Biochemist: The target is carbon monoxide dehydrogenase from Ktedonobacteria.

Target sequence: MKFNGTYKFHAPSQRVFEAILNPAVLKQCIPGCEAVEYADENHLKVTLSLPVPGLKGTYTALLNIVQRQAPNLLVLQLQRQGRGGSIDATAQITLADEPDGALLSYDANAEMSGPIAVANNPVGQGVAKNSLSTFFKNLEKVLAA

Starting minibinder: PDFDSPDMLARILSLVENGDFSDPDVKEYHRAINDHFGKNFTDDQLVQLVKFIYYFLLTFFDD

Here is the predicted structure of the unmutated complex.
Amino acid sequence: MKFNGTYKFHAPSQRVFEAILNPAVLKQCIPGCEAVEYADENHLKVTLSLPVPGLKGTYTALLNIVQRQAPNLLVLQLQRQGRGGSIDATAQITLADEPDGALLSYDANAEMSGPIAVANNPVGQGVAKNSLSTFFKNLEKVLAA
Amino acid sequence: PDFDSPDMLARILSLVENGDFSDPDVKEYHRAINDHFGKNFTDDQLVQLVKFIYYFLLTFFDD
Repeated sequence: MKFNGTYKFHAPSQRVFEAILNPAVLKQCIPGCEAVEYADENHLKVTLSLPVPGLKGTYTALLNIVQRQAPNLLVLQLQRQGRGGSIDATAQITLADEPDGALLSYDANAEMSGPIAVANNPVGQGVAKNSLSTFFKNLEKVLAA
Repeated sequence: PDFDSPDMLARILSLVENGDFSDPDVKEYHRAINDHFGKNFTDDQLVQLVKFIYYFLLTFFDD
């Protein structure tokens, strides 16, 4: 499953870059997020409550910061294995300054193996894109405050 | 019904994969999903979504 796109922020790239790596900001911007904390310098532990019928409960994800070059490049990875299959997701995020803000570009790939691979369908992609759009809108609001 | 149990989701998935959309639990789940997303999913879309939800649950909850 592949995702790419852009989002224009009305803040300079340094502020956007710092906000994406700030646990308090991430908690405000990720839908259903109950906690974000650094487990170490390069790992963010994210705790979510998902209200989707069939998925109600608390979930924990560990985000690996594979690469960071402030304020222009961030590479994140999420790996998970279980009886439902395996997910290996990688996102490359770039930021470029513009006269009135910053342009975020993202290129993400989620490799799925086993039964979870059925999620590579239009319904699953739509849910994922909507969630990402919501995150960027929330981040823009936090940066505008 | 408690749709948040793996056993219930497995039952829902088995029913919809076999084309049984008349089961009372399937109908209730379909309604709950429609209400949550604010959409009217078709039966085929429900099958795809239940597959995703069930295997997501097994990937993130079941070690």

Every structure and binding effect we discuss is a computational prediction, not a measurement.

Does Gln48Asn in the binder hold the target more firmly?

Structural biologist: No, about as firmly, by prediction. The shorter amide, in the binder's third helix, still rests against target Asn121. Binder Tyr55 loses touch with target Val118 at no evident cost. The starting sequence remains our working design.

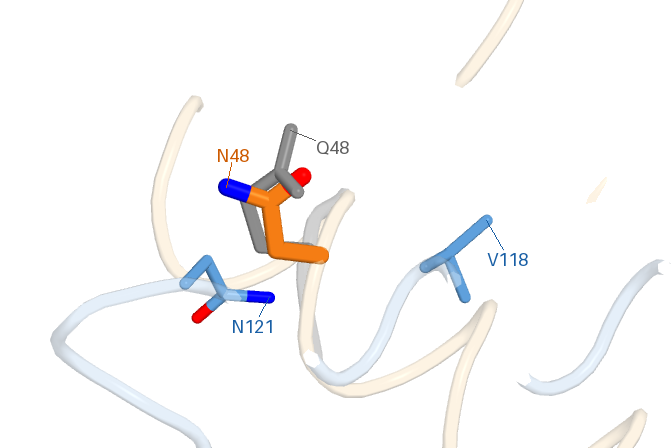
Gln48Asn beside target Val118 and Asn121, with the old side chain gray, the new one orange and target residues blue. Dashes in these pictures mark polar contacts in a single prediction; the text goes by what most predictions agree on, which may be fewer bonds.

Biochemist: Does the Asp63Asn variant lose affinity?

Structural biologist: No, predicted affinity is preserved. Neutralizing this side chain at the binder's tail reduces a salt bridge with target Arg80 to a glancing contact, so that bridge probably contributes little. We keep aspartate.

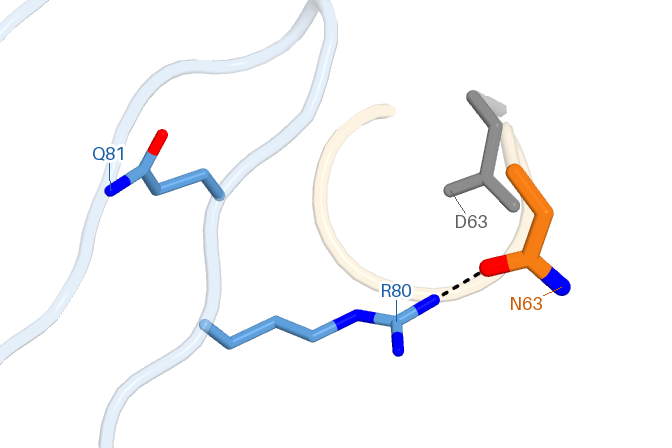
Asp63Asn with target Arg80 and Gln81.

Biochemist: After Phe52Tyr, does binding go down?

Structural biologist: No, it stays level in the model. The third-helix ring keeps target Ala119 and reaches Ile116, while binder Lys51 and Tyr55 lose target Val118. Those changes may cancel, and the swap is left out.

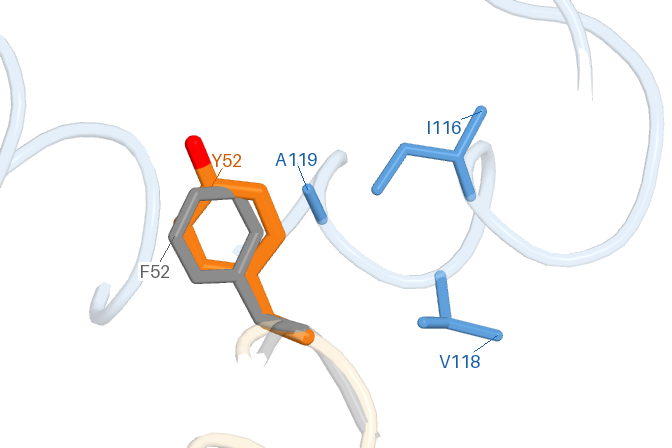
Phe52Tyr with target Ile116, Val118 and Ala119.

Biochemist: Does Ala32Phe leave binding unchanged?

Structural biologist: No, predicted binding goes down, so alanine stays. It sits in the second helix against target Pro53. A phenyl ring may be too bulky there, but it cannot be placed reliably, so that explanation is tentative.

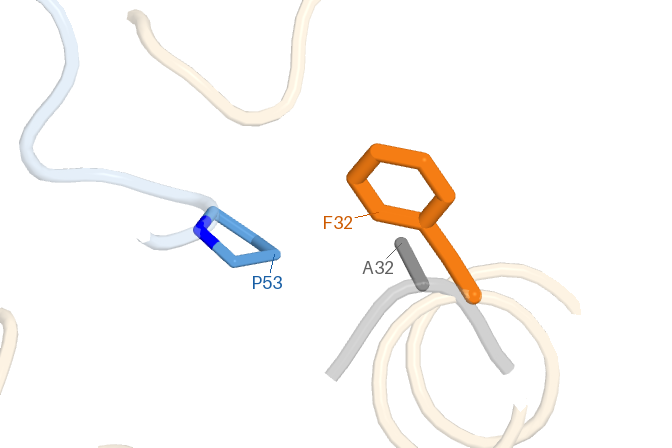
Ala32Phe with target Pro53.

Biochemist: What happens if we go with Tyr55Ile + Leu57Gln?

Structural biologist: Computed binding is roughly unchanged. In the third helix, Ile55 keeps target Pro115 and Ile116 and exchanges Val118 for Gly84. Binder Gln57 trades leucine's contact with target Leu55 for a hydrogen bond to the Gly54 backbone. Either swap could mask the other, and neither is kept.

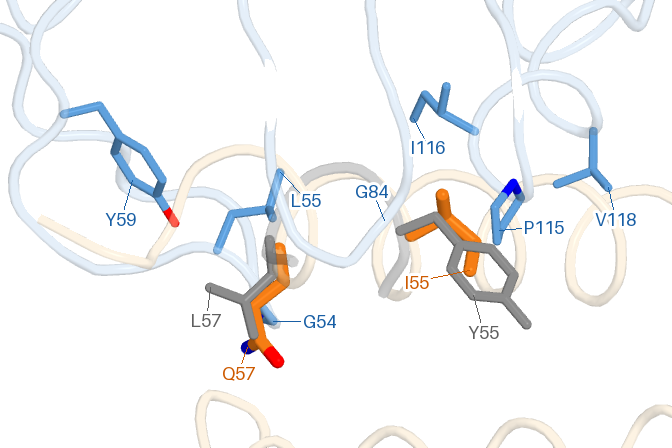
Tyr55Ile + Leu57Gln with target Gly54, Leu55, Gly84, Pro115, Ile116 and Val118.

Biochemist: I'm curious whether Leu57Lys leaves the target bound more firmly.

Structural biologist: Yes, far more firmly in the prediction, and it enters the working design. Lysine preserves the contact with target Leu55 and adds hydrogen bonds to target Tyr59 and the Gly54 backbone. Its long carbon chain plausibly stands in for leucine while its amine reaches polar partners. Elsewhere, binder Gln48 gains a hydrogen bond to the target's Val123 backbone, and binder Thr59 loses one to Gly85.

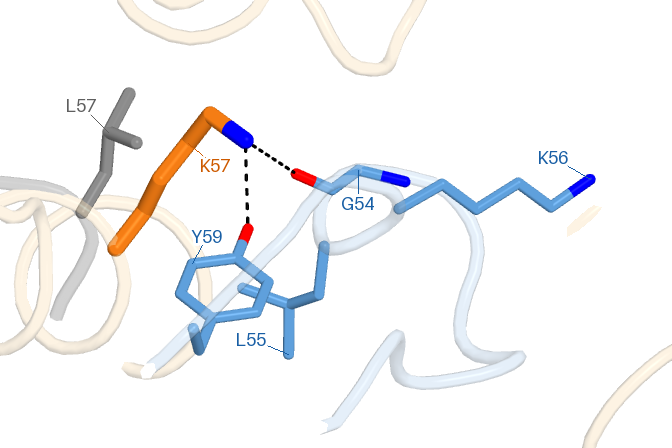
Leu57Lys with target Gly54, Leu55, Lys56 and Tyr59.

Biochemist: Does Asp4Pro + Phe37Ser lose affinity?

Structural biologist: Yes, a large loss is predicted, and we drop both. Asp4, in a binder loop, hydrogen-bonds to the target backbone at Gly54, Leu55 and Lys56, whereas proline merely lies against Pro53 and Gly54. In the second helix, serine gives up Phe37's hydrophobic contacts with target Val52 and Val127. Either loss could matter.

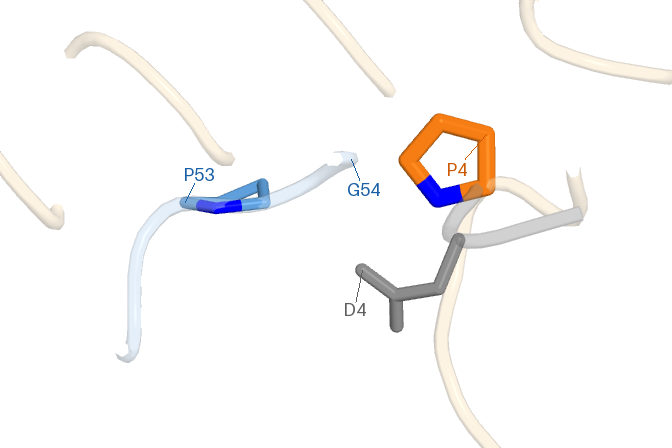
Asp4Pro with target Pro53 and Gly54, the old binder overlaid on the new pose.

Biochemist: Does binding fall after Phe61Ile?

Structural biologist: No, it is expected to stay level. In the binder's tail, phenylalanine only grazes target Arg80, and isoleucine just brushes Tyr59, Arg80 and Arg83. Neither seems to be an anchor, and the working design stands.

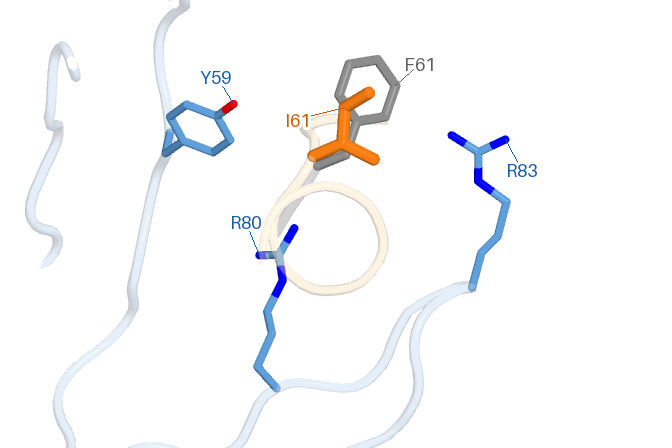
Phe61Ile with target Tyr59, Arg80 and Arg83.

Biochemist: Is binding unchanged with Thr59Val?

Structural biologist: Yes, essentially unchanged in the model. This third-helix residue keeps its backbone hydrogen bond to target Arg80. Valine loses the bond to target Gly84 but nestles against Gly84, Gly85 and Ile87, perhaps compensating for the missing hydroxyl. Threonine stays.

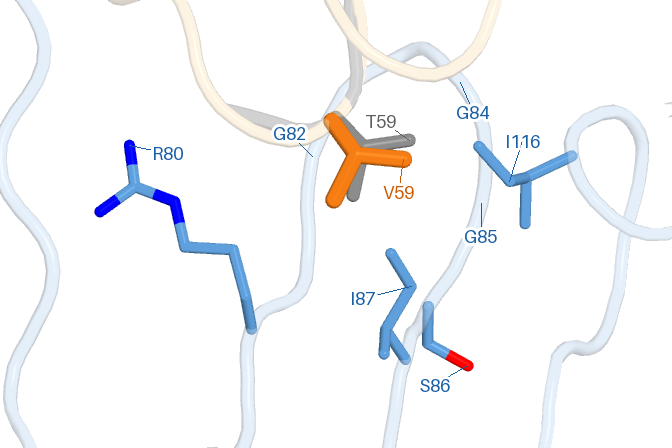
Thr59Val with target Arg80, Gly84, Gly85, Ile87 and Ile116.

Biochemist: What happens with Ala32Leu + Phe61Ser?

Structural biologist: Predicted binding improves, and both swaps join the working design. Leu32 still meets target Pro53, offering more hydrophobic surface than alanine and more flexibility than phenylalanine. Binder Ser61 turns a faint contact with target Arg80 into a hydrogen bond through its own backbone, though binder Phe37 loses target Val127. Neither swap can take sole credit.

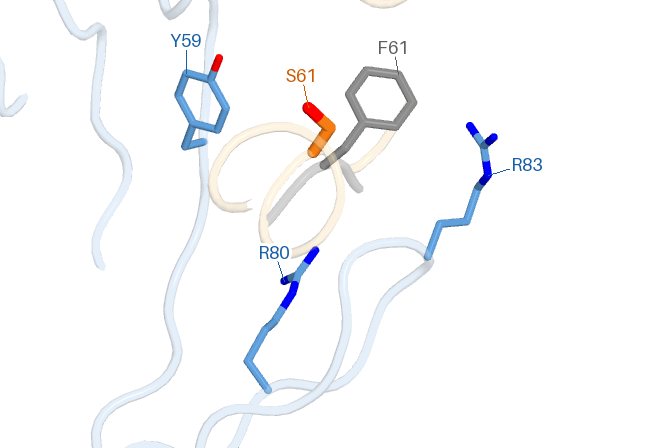
Phe61Ser with target Tyr59, Arg80 and Arg83.

Biochemist: Does Tyr55Trp + Ser61Trp grip more firmly than that working design?

Structural biologist: No, less firmly by prediction, so neither is adopted. Trp55 keeps tyrosine's partners and adds target Gly84, while binder Trp61 meets target Tyr59 but forfeits the Arg80 bond. Binder Leu58 and Thr59 lose packing against target Gly84 and Ile116, respectively, suggesting that the added bulk unsettles its neighbors.

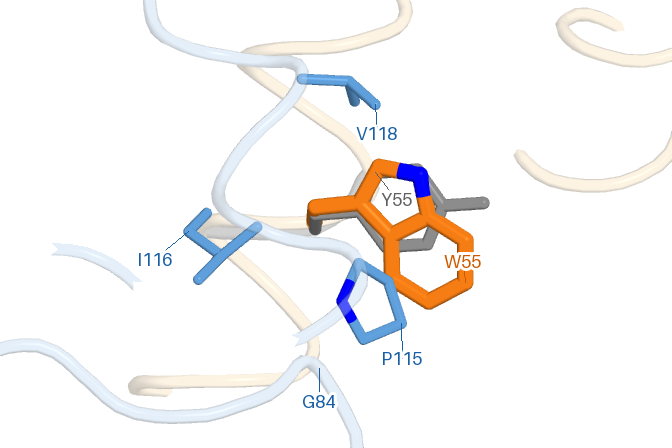
Tyr55Trp with target Gly84, Pro115, Ile116 and Val118.

Biochemist: Does Thr59Ala cost affinity?

Structural biologist: Yes, computed affinity drops, and we keep threonine. Alanine retains target Arg80 and Ile116 but no longer reaches Ile87, and binder Leu58 loses its backbone hydrogen bonds with target Arg83 and Gly84. Since valine is tolerated, a branched side chain's bulk probably matters more than the hydroxyl.

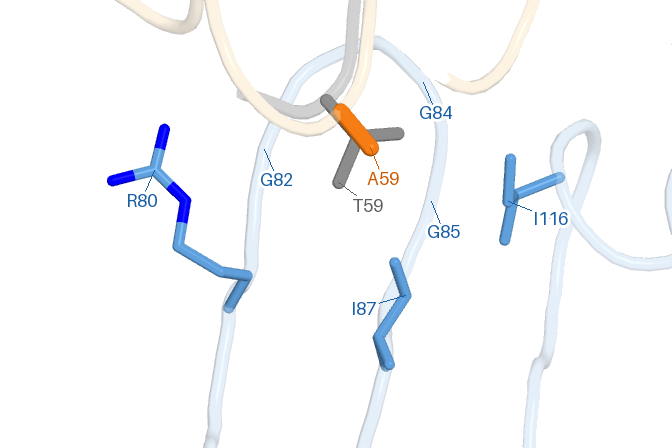
Thr59Ala with target Arg80, Gly84, Ile87 and Ile116.

Biochemist: After Phe60Asp, does binding go down?

Structural biologist: Yes, the model has it going down. Phe60 ends the third helix against target Leu78, Arg80 and Ile87. Aspartate forms a salt bridge with that arginine, which apparently cannot replace the ring's nonpolar contacts. Phenylalanine stays.

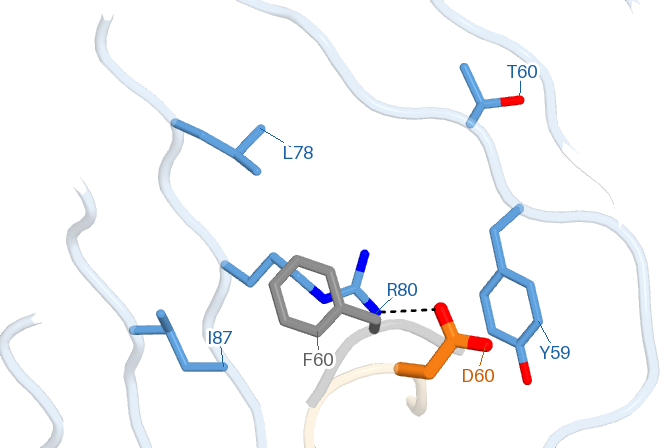
Phe60Asp with target Leu78, Arg80 and Ile87.

Biochemist: Does Phe41Ile + Ile53Met leave binding as it is?

Structural biologist: No, predicted binding falls, and both are discarded. Binder loop position 41 loses a marginal contact with target Val123. In the third helix, Met53 keeps target Leu55 and exchanges Gly54 for Val52, while binder Phe56 loses that leucine. Methionine may disturb the local fit, but its effect isn't isolated.

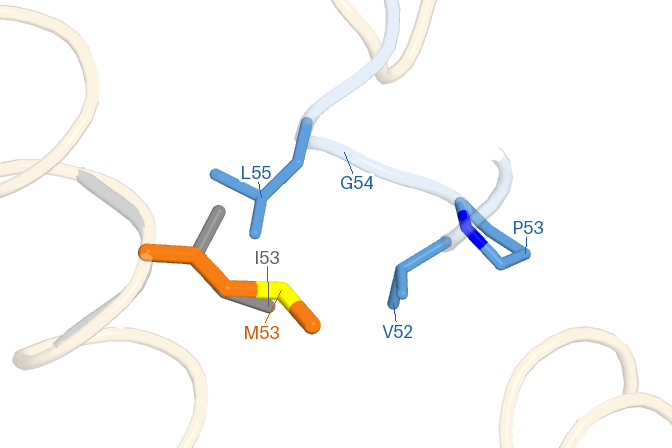
Ile53Met with target Val52, Pro53, Gly54 and Leu55.

Biochemist: What does Phe52Val do to binding?

Structural biologist: It improves in the prediction, so valine is carried forward. The smaller side chain keeps target Ala119 and lets go of Gly124. Tyrosine makes little difference here, so perhaps a compact residue fits more easily than either ring, but the contacts alone don't explain the gain.

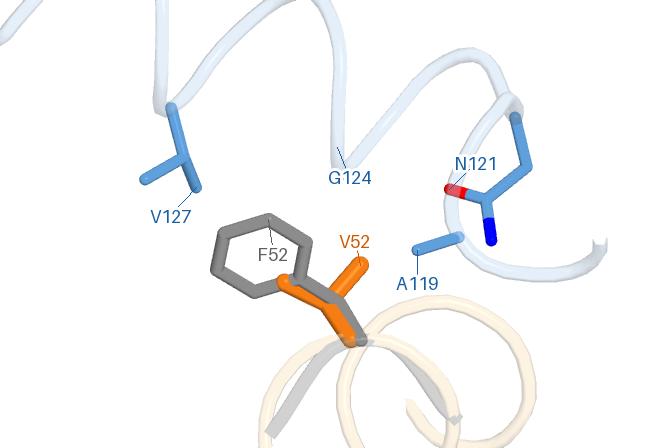
Phe52Val with target Ala119, Asn121, Gly124 and Val127.

Biochemist: Is the target held more firmly with Lys51Arg?

Structural biologist: No, about as firmly, as modelled. Both long, positive side chains lean from the third helix onto target Val118, presumably through their carbon segments. We keep lysine.

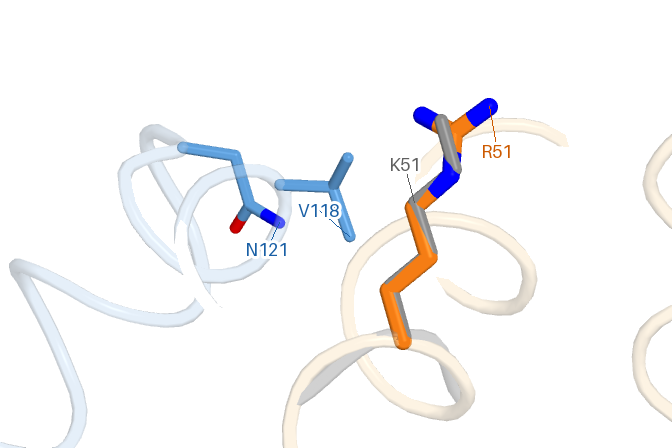
Lys51Arg with target Val118 and Asn121.

Biochemist: Does the Tyr55Ile + Phe60Tyr variant lose affinity?

Structural biologist: Yes, predicted affinity falls sharply, and the pair is rejected. Ile55 keeps the same partners, but Tyr60 loses target Leu78. Binder Gln48 also loses hydrogen bonds to target Asn121 and Val123, and binder Ile53 loses target Val52. The new hydroxyl may suit that hydrophobic patch poorly. Ile55 is tolerated alongside Gln57, though that doesn't clear it here.

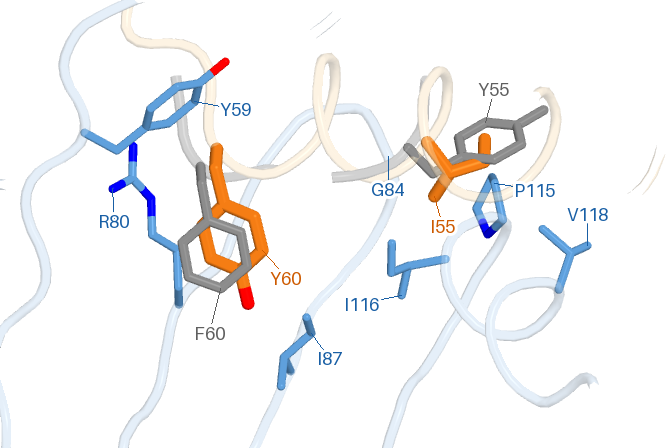
Tyr55Ile + Phe60Tyr with target Tyr59, Arg80, Ile87, Pro115, Ile116 and Val118.

Biochemist: Does binding drop after Tyr29Ile + Phe37Met?

Structural biologist: Yes, it is predicted to drop, so both second-helix residues stay as they are. Binder Tyr29 lies against target Pro53 and hydrogen-bonds to its backbone, while isoleucine makes no lasting contact. Binder Met37 only skims target Val52, where phenylalanine sits snugly. Both swaps seem to loosen the hold on this target loop.

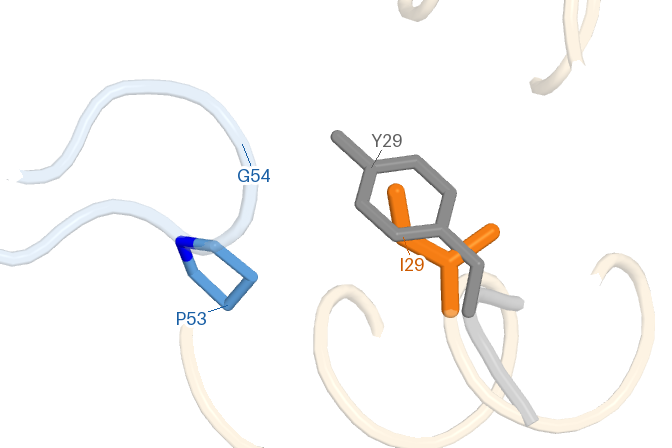
Tyr29Ile with target Pro53 and Gly54.

Biochemist: Which design is best overall?

Structural biologist: The one carrying Ala32Leu + Phe52Val + Leu57Lys + Phe61Ser. It is predicted to bind far better than the start, with a confidently modelled interface.

Its sequence: PDFDSPDMLARILSLVENGDFSDPDVKEYHRLINDHFGKNFTDDQLVQLVKVIYYFKLTFSDD

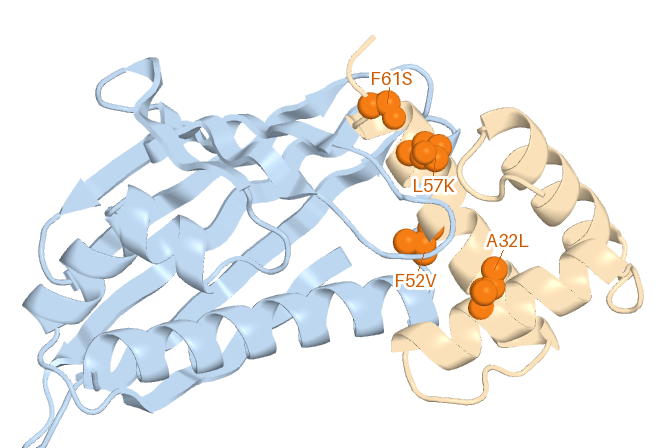
The whole final complex, with the target pale blue, the binder pale orange and side chains that differ from the start as orange spheres.

Biochemist: So what does this target want from a binder?

Structural biologist: Around the target loop from Pro51 to Lys56, the predictions favor hydrogen bonds to its backbone combined with hydrophobic packing. Binder Lys57 is the clearest case, supplying both and also reaching target Tyr59. Paired swaps suggest keeping the binder's hydrogen-bonding Asp4 and Tyr29 and its nonpolar Leu32, Phe37 and Ile53.

Near target Leu78, Arg80 and Ile87, they favor phenylalanine at binder position 60, a small branched residue at 59 and possibly serine at 61. Facing target Ala119, they prefer compact valine at binder position 52. Conservative swaps at 48, 51 and 63 matter little.

They disfavor phenylalanine at binder position 32, alanine at 59 and aspartate at 60. Tyrosine at 60 and tryptophans at 55 and 61 also look risky, though that evidence comes only from pairs.